User: An arginine sits in a loop of the target, a Roadblock/LAMTOR2 domain-containing protein from Pseudomonadota, beside a helix bearing more arginines. The binder is a nanobody, and both chains are numbered sequentially, without antibody conventions.

Target: MAGRVRSILRNLQASSAHIEACAVVTLDGLLIASVMSDEVNADRFAAMCASLLTLASRAAQEIARGDLRQIILDGSEGQMLLTHAGGCGVLAVAGRPTAQLGKLILDARSTARELAELEG

Starting binder: QVQLVETGGGLVQPGGSLKLSCAASGSTSSINGMGWYRQAPGKQRELVATMFSGGITYSEDSVKGRFTISRDNAKNTVYLQMNSLKPEDTAVYYCNADVAGYRLLDYWGQGTQVTVSS

Here is the predicted structure of the unmutated complex.
Amino acid sequence: MAGRVRSILRNLQASSAHIEACAVVTLDGLLIASVMSDEVNADRFAAMCASLLTLASRAAQEIARGDLRQIILDGSEGQMLLTHAGGCGVLAVAGRPTAQLGKLILDARSTARELAELEG
Amino acid sequence: QVQLVETGGGLVQPGGSLKLSCAASGSTSSINGMGWYRQAPGKQRELVATMFSGGITYSEDSVKGRFTISRDNAKNTVYLQMNSLKPEDTAVYYCNADVAGYRLLDYWGQGTQVTVSS
């Protein structure tokens, strides 16, 4: 399972020059696979991503916003998307500062669907 | 369930224009984005342009400046204005709807043929 997830993530980064990093983590905050700098603490990153998505989903339900579509972290050095990846958990995709948001969303959503099919 | 119906395809000369429409019906409140893909004979289906809720768009480089995606939210309809058409644009154009939530489903229309020839 982790090997297939890693292959999907490598293909995602290889197909888009604007993607700096990506990861799949379980809803419990455990890293399944990543393509990211060794300088990042992967276990801490995984826990933060899972917590953010879970809290955002609860917040959306609390104020009747329906199903969470994604989280967009808009930072000064670029954007990162968090979205559900079905049974795999959470997909995180970080773009370089030059990335177009629409492309990031498209790639993240397409990759999330591919990941969800692994649990299929 | 979401149903998608494409219209507006046809035969046009190089340099001409067409406007495609895709009307969505059914459970449309869950749609996160709508867009257009195309498939020429013997080739894989490729993205043309997409629009997500909130008005965020993306178009492939091969059609940027020539094709414009737009929408009418009141009608749950997305449009593709295709200008300066080239023979290379000949394909079946498919509408796609991306659905929000953990289900991670998308829906496809049956397609509309666009043919660009002299």

How do they meet?

Model: That arginine is the target's R69, which all three CDRs touch. CDR2 covers the hydrophobic helix residues L101, I105 and L106, while CDR3 pairs acids with R109 and R113. Every structure and outcome here is computed, not measured. Each round alters the parent, the best design so far.

User: Start with Y102S and D106Y. The binder's Y102 rests on the target's H84, and D106 forms a salt bridge with R113. What is the predicted consequence?

Model: Decline, and a large one. The variant has no reliable pose. Removing an acid from beside R113 may contribute, but the two changes can't be separated.

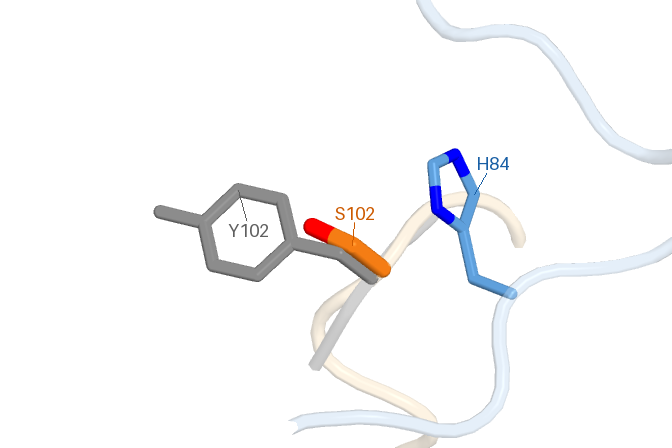
Y102S near H84, with the old side chain gray, the new one orange and target residues blue. Only one of the repeated predictions is pictured each time, with dashes for its possible hydrogen bonds; some don't hold up in repeat predictions, and the text doesn't count them.

User: The binder's N32 lies against R69. Real talk, is N32F bad news for predicted binding?

Model: No, good news: it rises, and this becomes the parent. F32 keeps R69 and reaches the target's Q70, I105 and R109. On this parent, a ring spanning loop and helix probably helps by burying more surface.

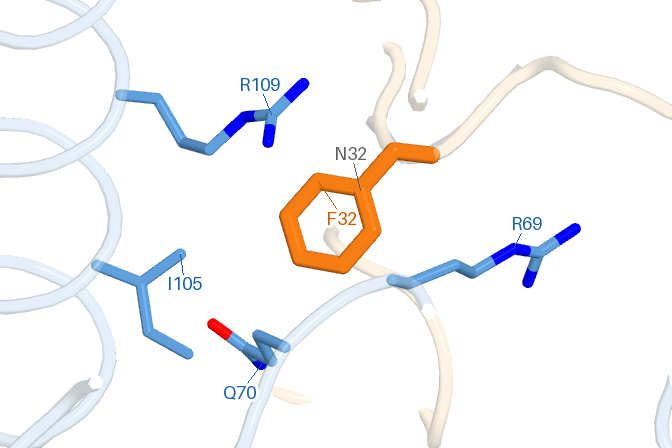
N32F with the target's R69, Q70, I105 and R109.

User: Next come S29L, I31L, Y102T and D106E. S29's backbone hydrogen-bonds to R69, I31 grazes R69, Y102 grazes G86, and D106 pairs with R113. Is predicted binding better or worse?

Model: Much worse. L31 still grazes R69, T102 meets H84 and E106 keeps the salt bridge, but L29 has no lasting contact and the binder's L104 leaves A116. The lost bond to R69 is one possible cause.

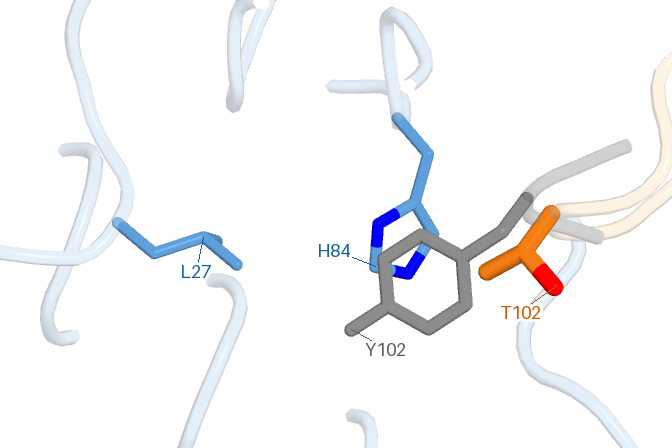
Y102T with the target's L27 and H84.

User: Now L104Q with D106E. L104 sits against the target's A85, A112, R113 and A116, and D106 pairs with R113. A verdict on the prediction?

Model: Improvement, so both carry forward. Q104 hydrogen-bonds to T83, R109 and the H84 backbone, while E106 retains the salt bridge. The binder's Y102 gains a bond to G87's backbone, and V99 loses its bond to R109. Glutamine's amide probably satisfies polar groups that leucine can only cover, though neither change is tested alone.

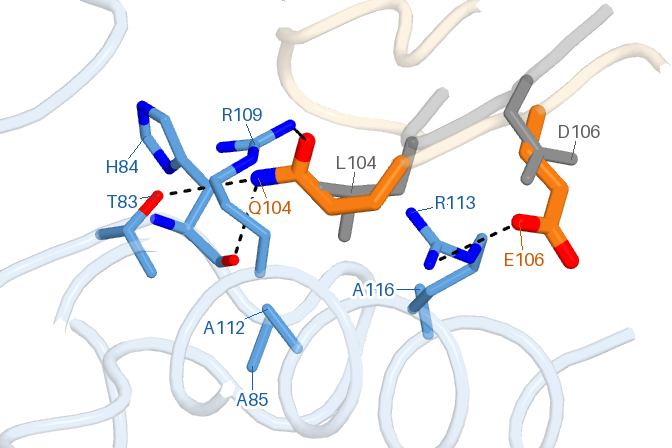
L104Q and D106E among the target's T83, H84, R109, A112 and R113.

User: A100 touches R69, and Y102 hydrogen-bonds to the target's backbone at G86 and G87. Are A100I and Y102R bad news?

Model: Yes, predicted binding suffers, and the parent stays. I100 adds R109, and the binder's Y58 trades Q100 for L106, but R102 only skims the glycines. The lost hydrogen bonds, or extra positive charge near an arginine-rich site, could explain it.

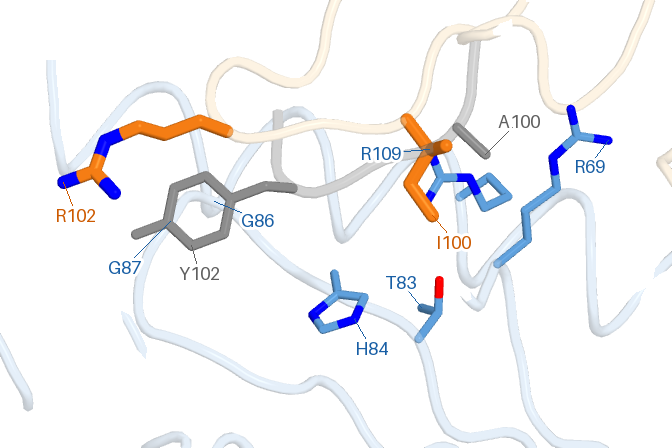
Y102R and A100I with the target's R69, G86, G87 and R109.

User: Take F32S, G54L, D98E and Y102T. F32 spans R69, Q70, I105 and R109, G54 has no stable contact, D98 pairs with R109 and R113, and Y102 bonds to G86 and G87. Better or worse than the parent?

Model: Better, by prediction, and this is the new parent. S32 touches R69 and hydrogen-bonds to R109, L54 brushes Q70, and E98 keeps the salt bridges. T102 bonds to the target's D67 through backbone and side chain. A100 gains R109, while Q104 loses its bond there. The new polar contacts may outweigh the lost ring, but credit belongs to the set: Y102T also appears in a losing combination.

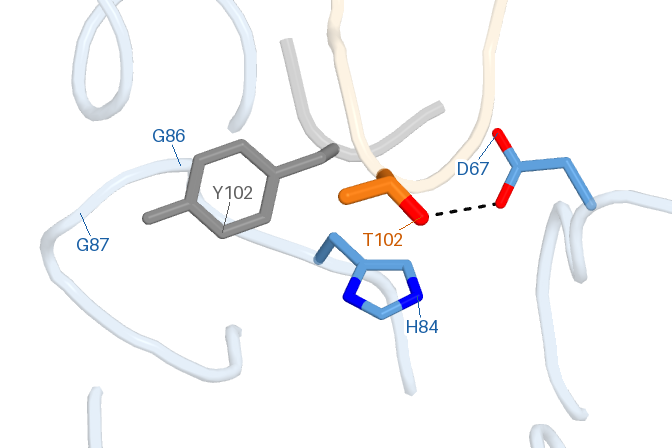
Y102T with the target's D67, H84, G86 and G87.

User: The binder's F52 covers I105 and L106. What effect is expected from F52E?

Model: None, or nearly, so the parent stands. E52 keeps only I105, which the binder's I56 releases. Meanwhile T50 picks up L106 and S32's backbone bonds to R109. These shifts perhaps offset the missing ring, which appears dispensable.

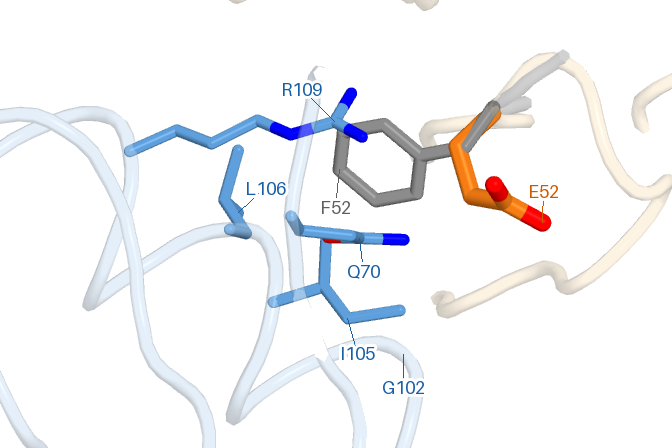
F52E with the target's I105, L106 and R109.

User: Consider S32F, E98D, A100V and Q104L. S32 and A100 contact R69 and R109, E98 pairs with R109 and R113, and Q104 bonds to T83 and H84. Bad news?

Model: Yes, predicted binding falls sharply. F32 regains its earlier contacts and D98 keeps the salt bridges, but V100 touches only R69 and L104 loses steady contact. The bonds from S53 to R69 and T102 to D67 vanish too. Residues that serve earlier parents apparently fit poorly in this combination.

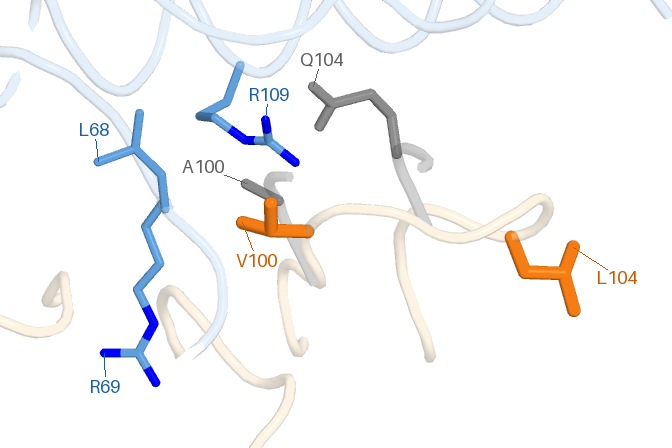
Q104L and A100V near the target's L68, R69 and R109, with the old binder laid onto the new pose.

User: S53 hydrogen-bonds to R69, and L54 brushes Q70. Do S53R and L54F leave modelled binding better or worse?

Model: Far worse. R53 lies against R69, F54 makes no lasting contact, and E98 sits less snugly on R109. New contacts from S30 to R69 and F52 to G102 don't compensate. Trading a hydrogen bond for repulsion between arginines is the likeliest cause.

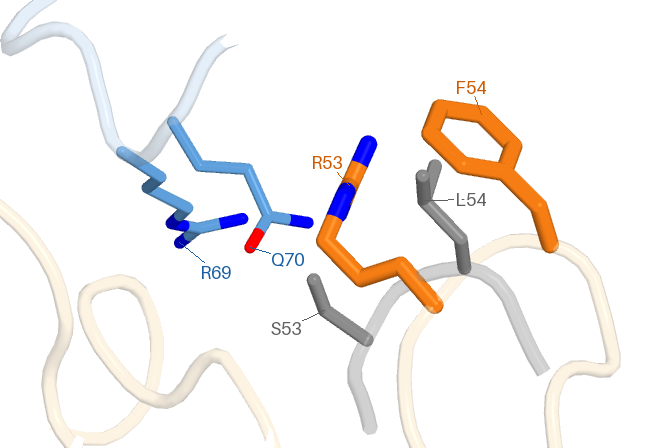
S53R and L54F with the target's R69 and Q70.

User: Try T57R, G101K, R103K and L105S. The old residues make only glancing contacts: T57 with G102, G101 with D67 through R69 and H84, R103 with D67, and L105 with R113. The prediction?

Model: Decline, a steep one, with no dependable pose. Added positive charge may be unwelcome, or CDR3 may need glycine's flexibility at 101.

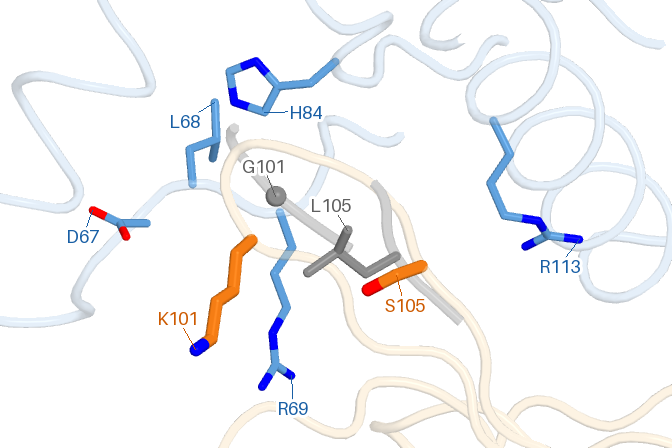
G101K and L105S with the target's D67, L68, R69, H84 and R113.

User: What about S29R, S32T, L54F and G101F? S29's backbone bonds to R69, S32 bonds to R109, L54 brushes Q70, and G101 skims the loop around R69. Is that bad news?

Model: Yes, predicted binding drops heavily, and the pose is uncertain. A ring in place of glycine could crowd that loop, and R29 could repel R69, but neither idea is isolated.

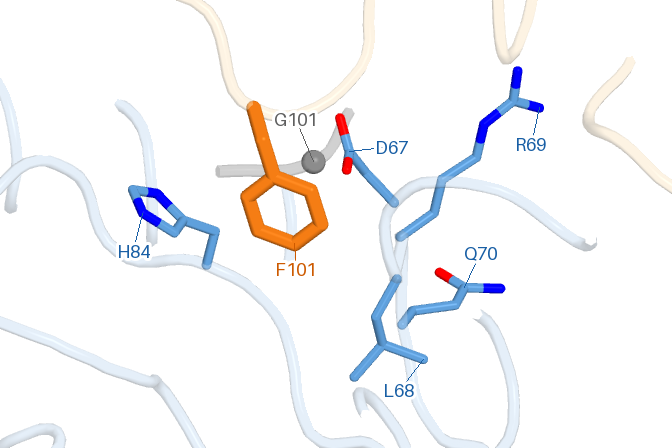
G101F with the target's D67, L68, R69, Q70 and H84.

User: Then S30G, S32V, T102Y and Q104L. S30 grazes R69, while S32 hydrogen-bonds to R109, T102 to D67, and Q104 to T83 and H84. Better or worse?

Model: Much worse in the prediction, without a trustworthy pose. Valine and leucine side chains cannot hydrogen-bond, and tyrosine holds its hydroxyl much farther out than threonine, so the polar network probably unravels.

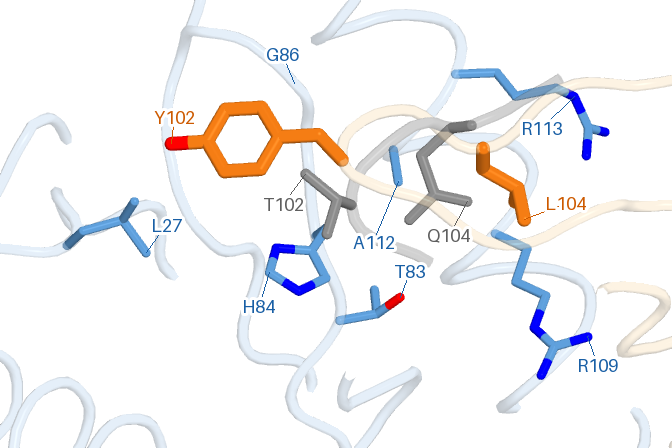
Q104L and T102Y with the target's T83, H84, G86, R109 and R113.

User: Now F52W, Y58L, A100R and G101S. F52 covers I105 and L106, and Y58 lies along Q100, G102, K103 and L106. The binder's A100 touches R69 and R109, and its G101 skims the nearby loop. A verdict on the expected effect?

Model: Decline, by a wide margin, and no pose is convincing. An arginine between target arginines is a plausible culprit, as is losing Y58's broad face.

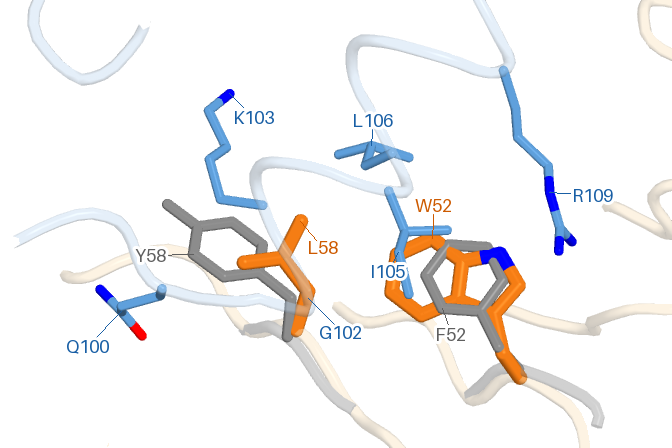
Y58L and F52W near the target's Q100, G102, K103, I105 and L106, with the variant laid onto the earlier design's pose.

User: The binder's S30 only grazes R69, and its R103 only grazes D67. Are S30Y and R103Y bad news?

Model: Yes, predicted binding suffers badly. Yet Y30's backbone bonds to R69, Y103 rests on G86, and F52 gains G102. The contacts don't explain this drop.

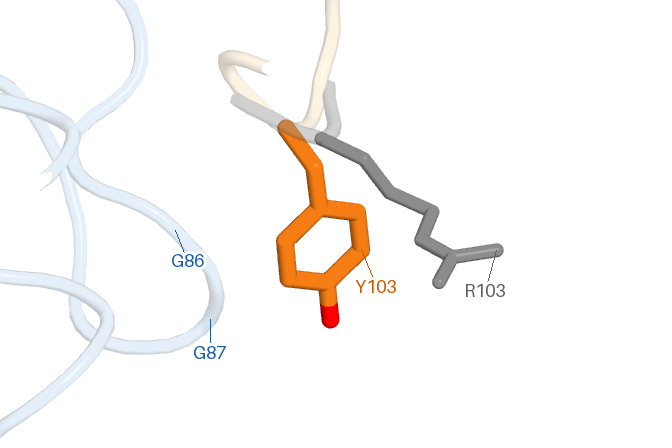
R103Y with the target's G86 and G87.

User: S32 touches R69 and bonds to R109, while E98 pairs with R109 and R113. Do S32Y and E98L make things better or worse?

Model: Far worse, as modelled, with no secure pose. Leucine cannot balance the arginines' charge, which seems the likelier problem, since a ring at 32 is tolerated in an earlier parent.

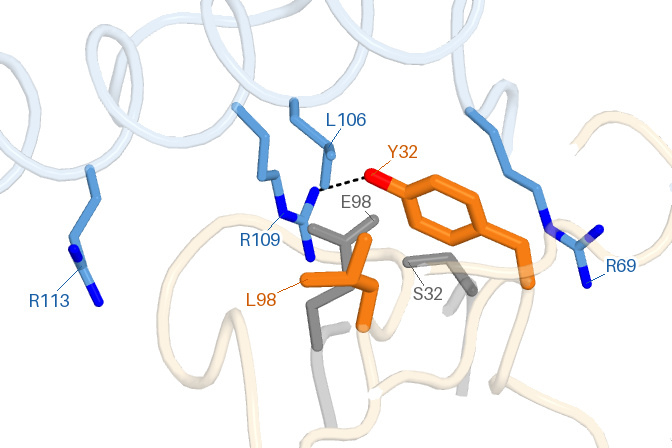
S32Y and E98L with the target's R69, L106, R109 and R113.

User: Take Y58F, E98Y, G101P and Q104H. Y58 lies along the start of the helix, E98 pairs with R109 and R113, G101 skims the R69 loop, and Q104 bonds to T83 and H84. In a word?

Model: Decline, predicted to be large, with the pose in doubt. The acid at 98 is again gone, and proline may distort CDR3, though blame can't be assigned.

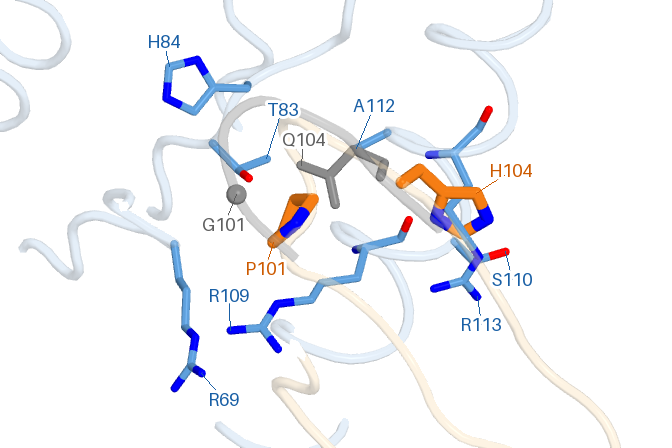
Q104H and G101P near the target's R69, T83, H84, R109 and R113, with the variant laid onto the earlier design's pose.

User: I31's backbone bonds to R69, and F52 covers I105 and L106. Are I31S and F52I bad news?

Model: Yes, a large predicted loss. S31 keeps the backbone bond, I52 touches G102, I105 and L106, and T50 gains L106. However, S53 loses its bond to R69 and I56 leaves I105. Since glutamate is tolerated at 52, losing the ring seems an insufficient reason. Isoleucine's branching or I31S may shift the loops.

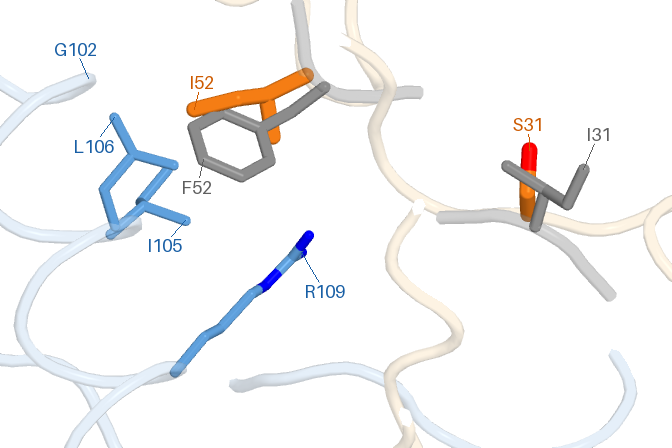
F52I and I31S with the target's G102, I105, L106 and R109.

User: Which design comes out best overall?

Model: The one from round six, predicted to bind far better than the start, with a confident interface. It carries N32S, G54L, D98E, Y102T, L104Q and D106E.

Final binder: QVQLVETGGGLVQPGGSLKLSCAASGSTSSISGMGWYRQAPGKQRELVATMFSLGITYSEDSVKGRFTISRDNAKNTVYLQMNSLKPEDTAVYYCNAEVAGTRQLEYWGQGTQVTVSS

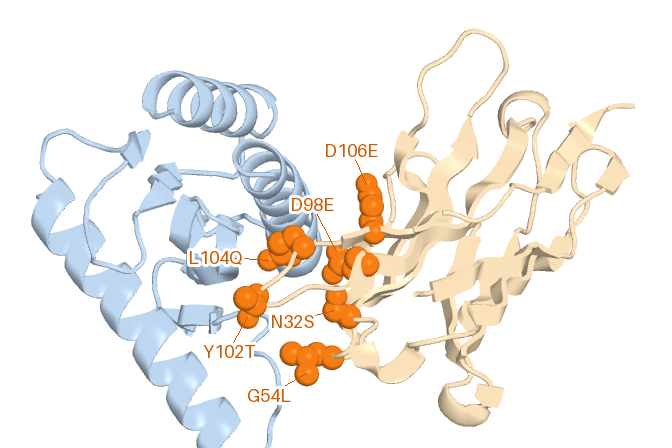
The whole final complex, target pale blue and binder pale orange, with side chains that differ from the start as orange spheres.

User: What does this target want from a binder?

Model: The predictions favor acids at binder positions 98 and 106, facing the target's R109 and R113. They favor hydrogen bonds around R69, from S53 and the backbone of 29 and 31, and polar side chains linking S32 to R109, T102 to D67, and Q104 to T83 and H84. Position 32 depends on context, since phenylalanine helps the starting design. The binder's L47, F52, I56 and Y58 cover the helix around L101, I105 and L106, although 52 tolerates glutamate.

They disfavor new positive charge near the arginines, removing either acid, and replacing the small A100 and G101. Those warnings come from combined changes, so they are less certain for any single position.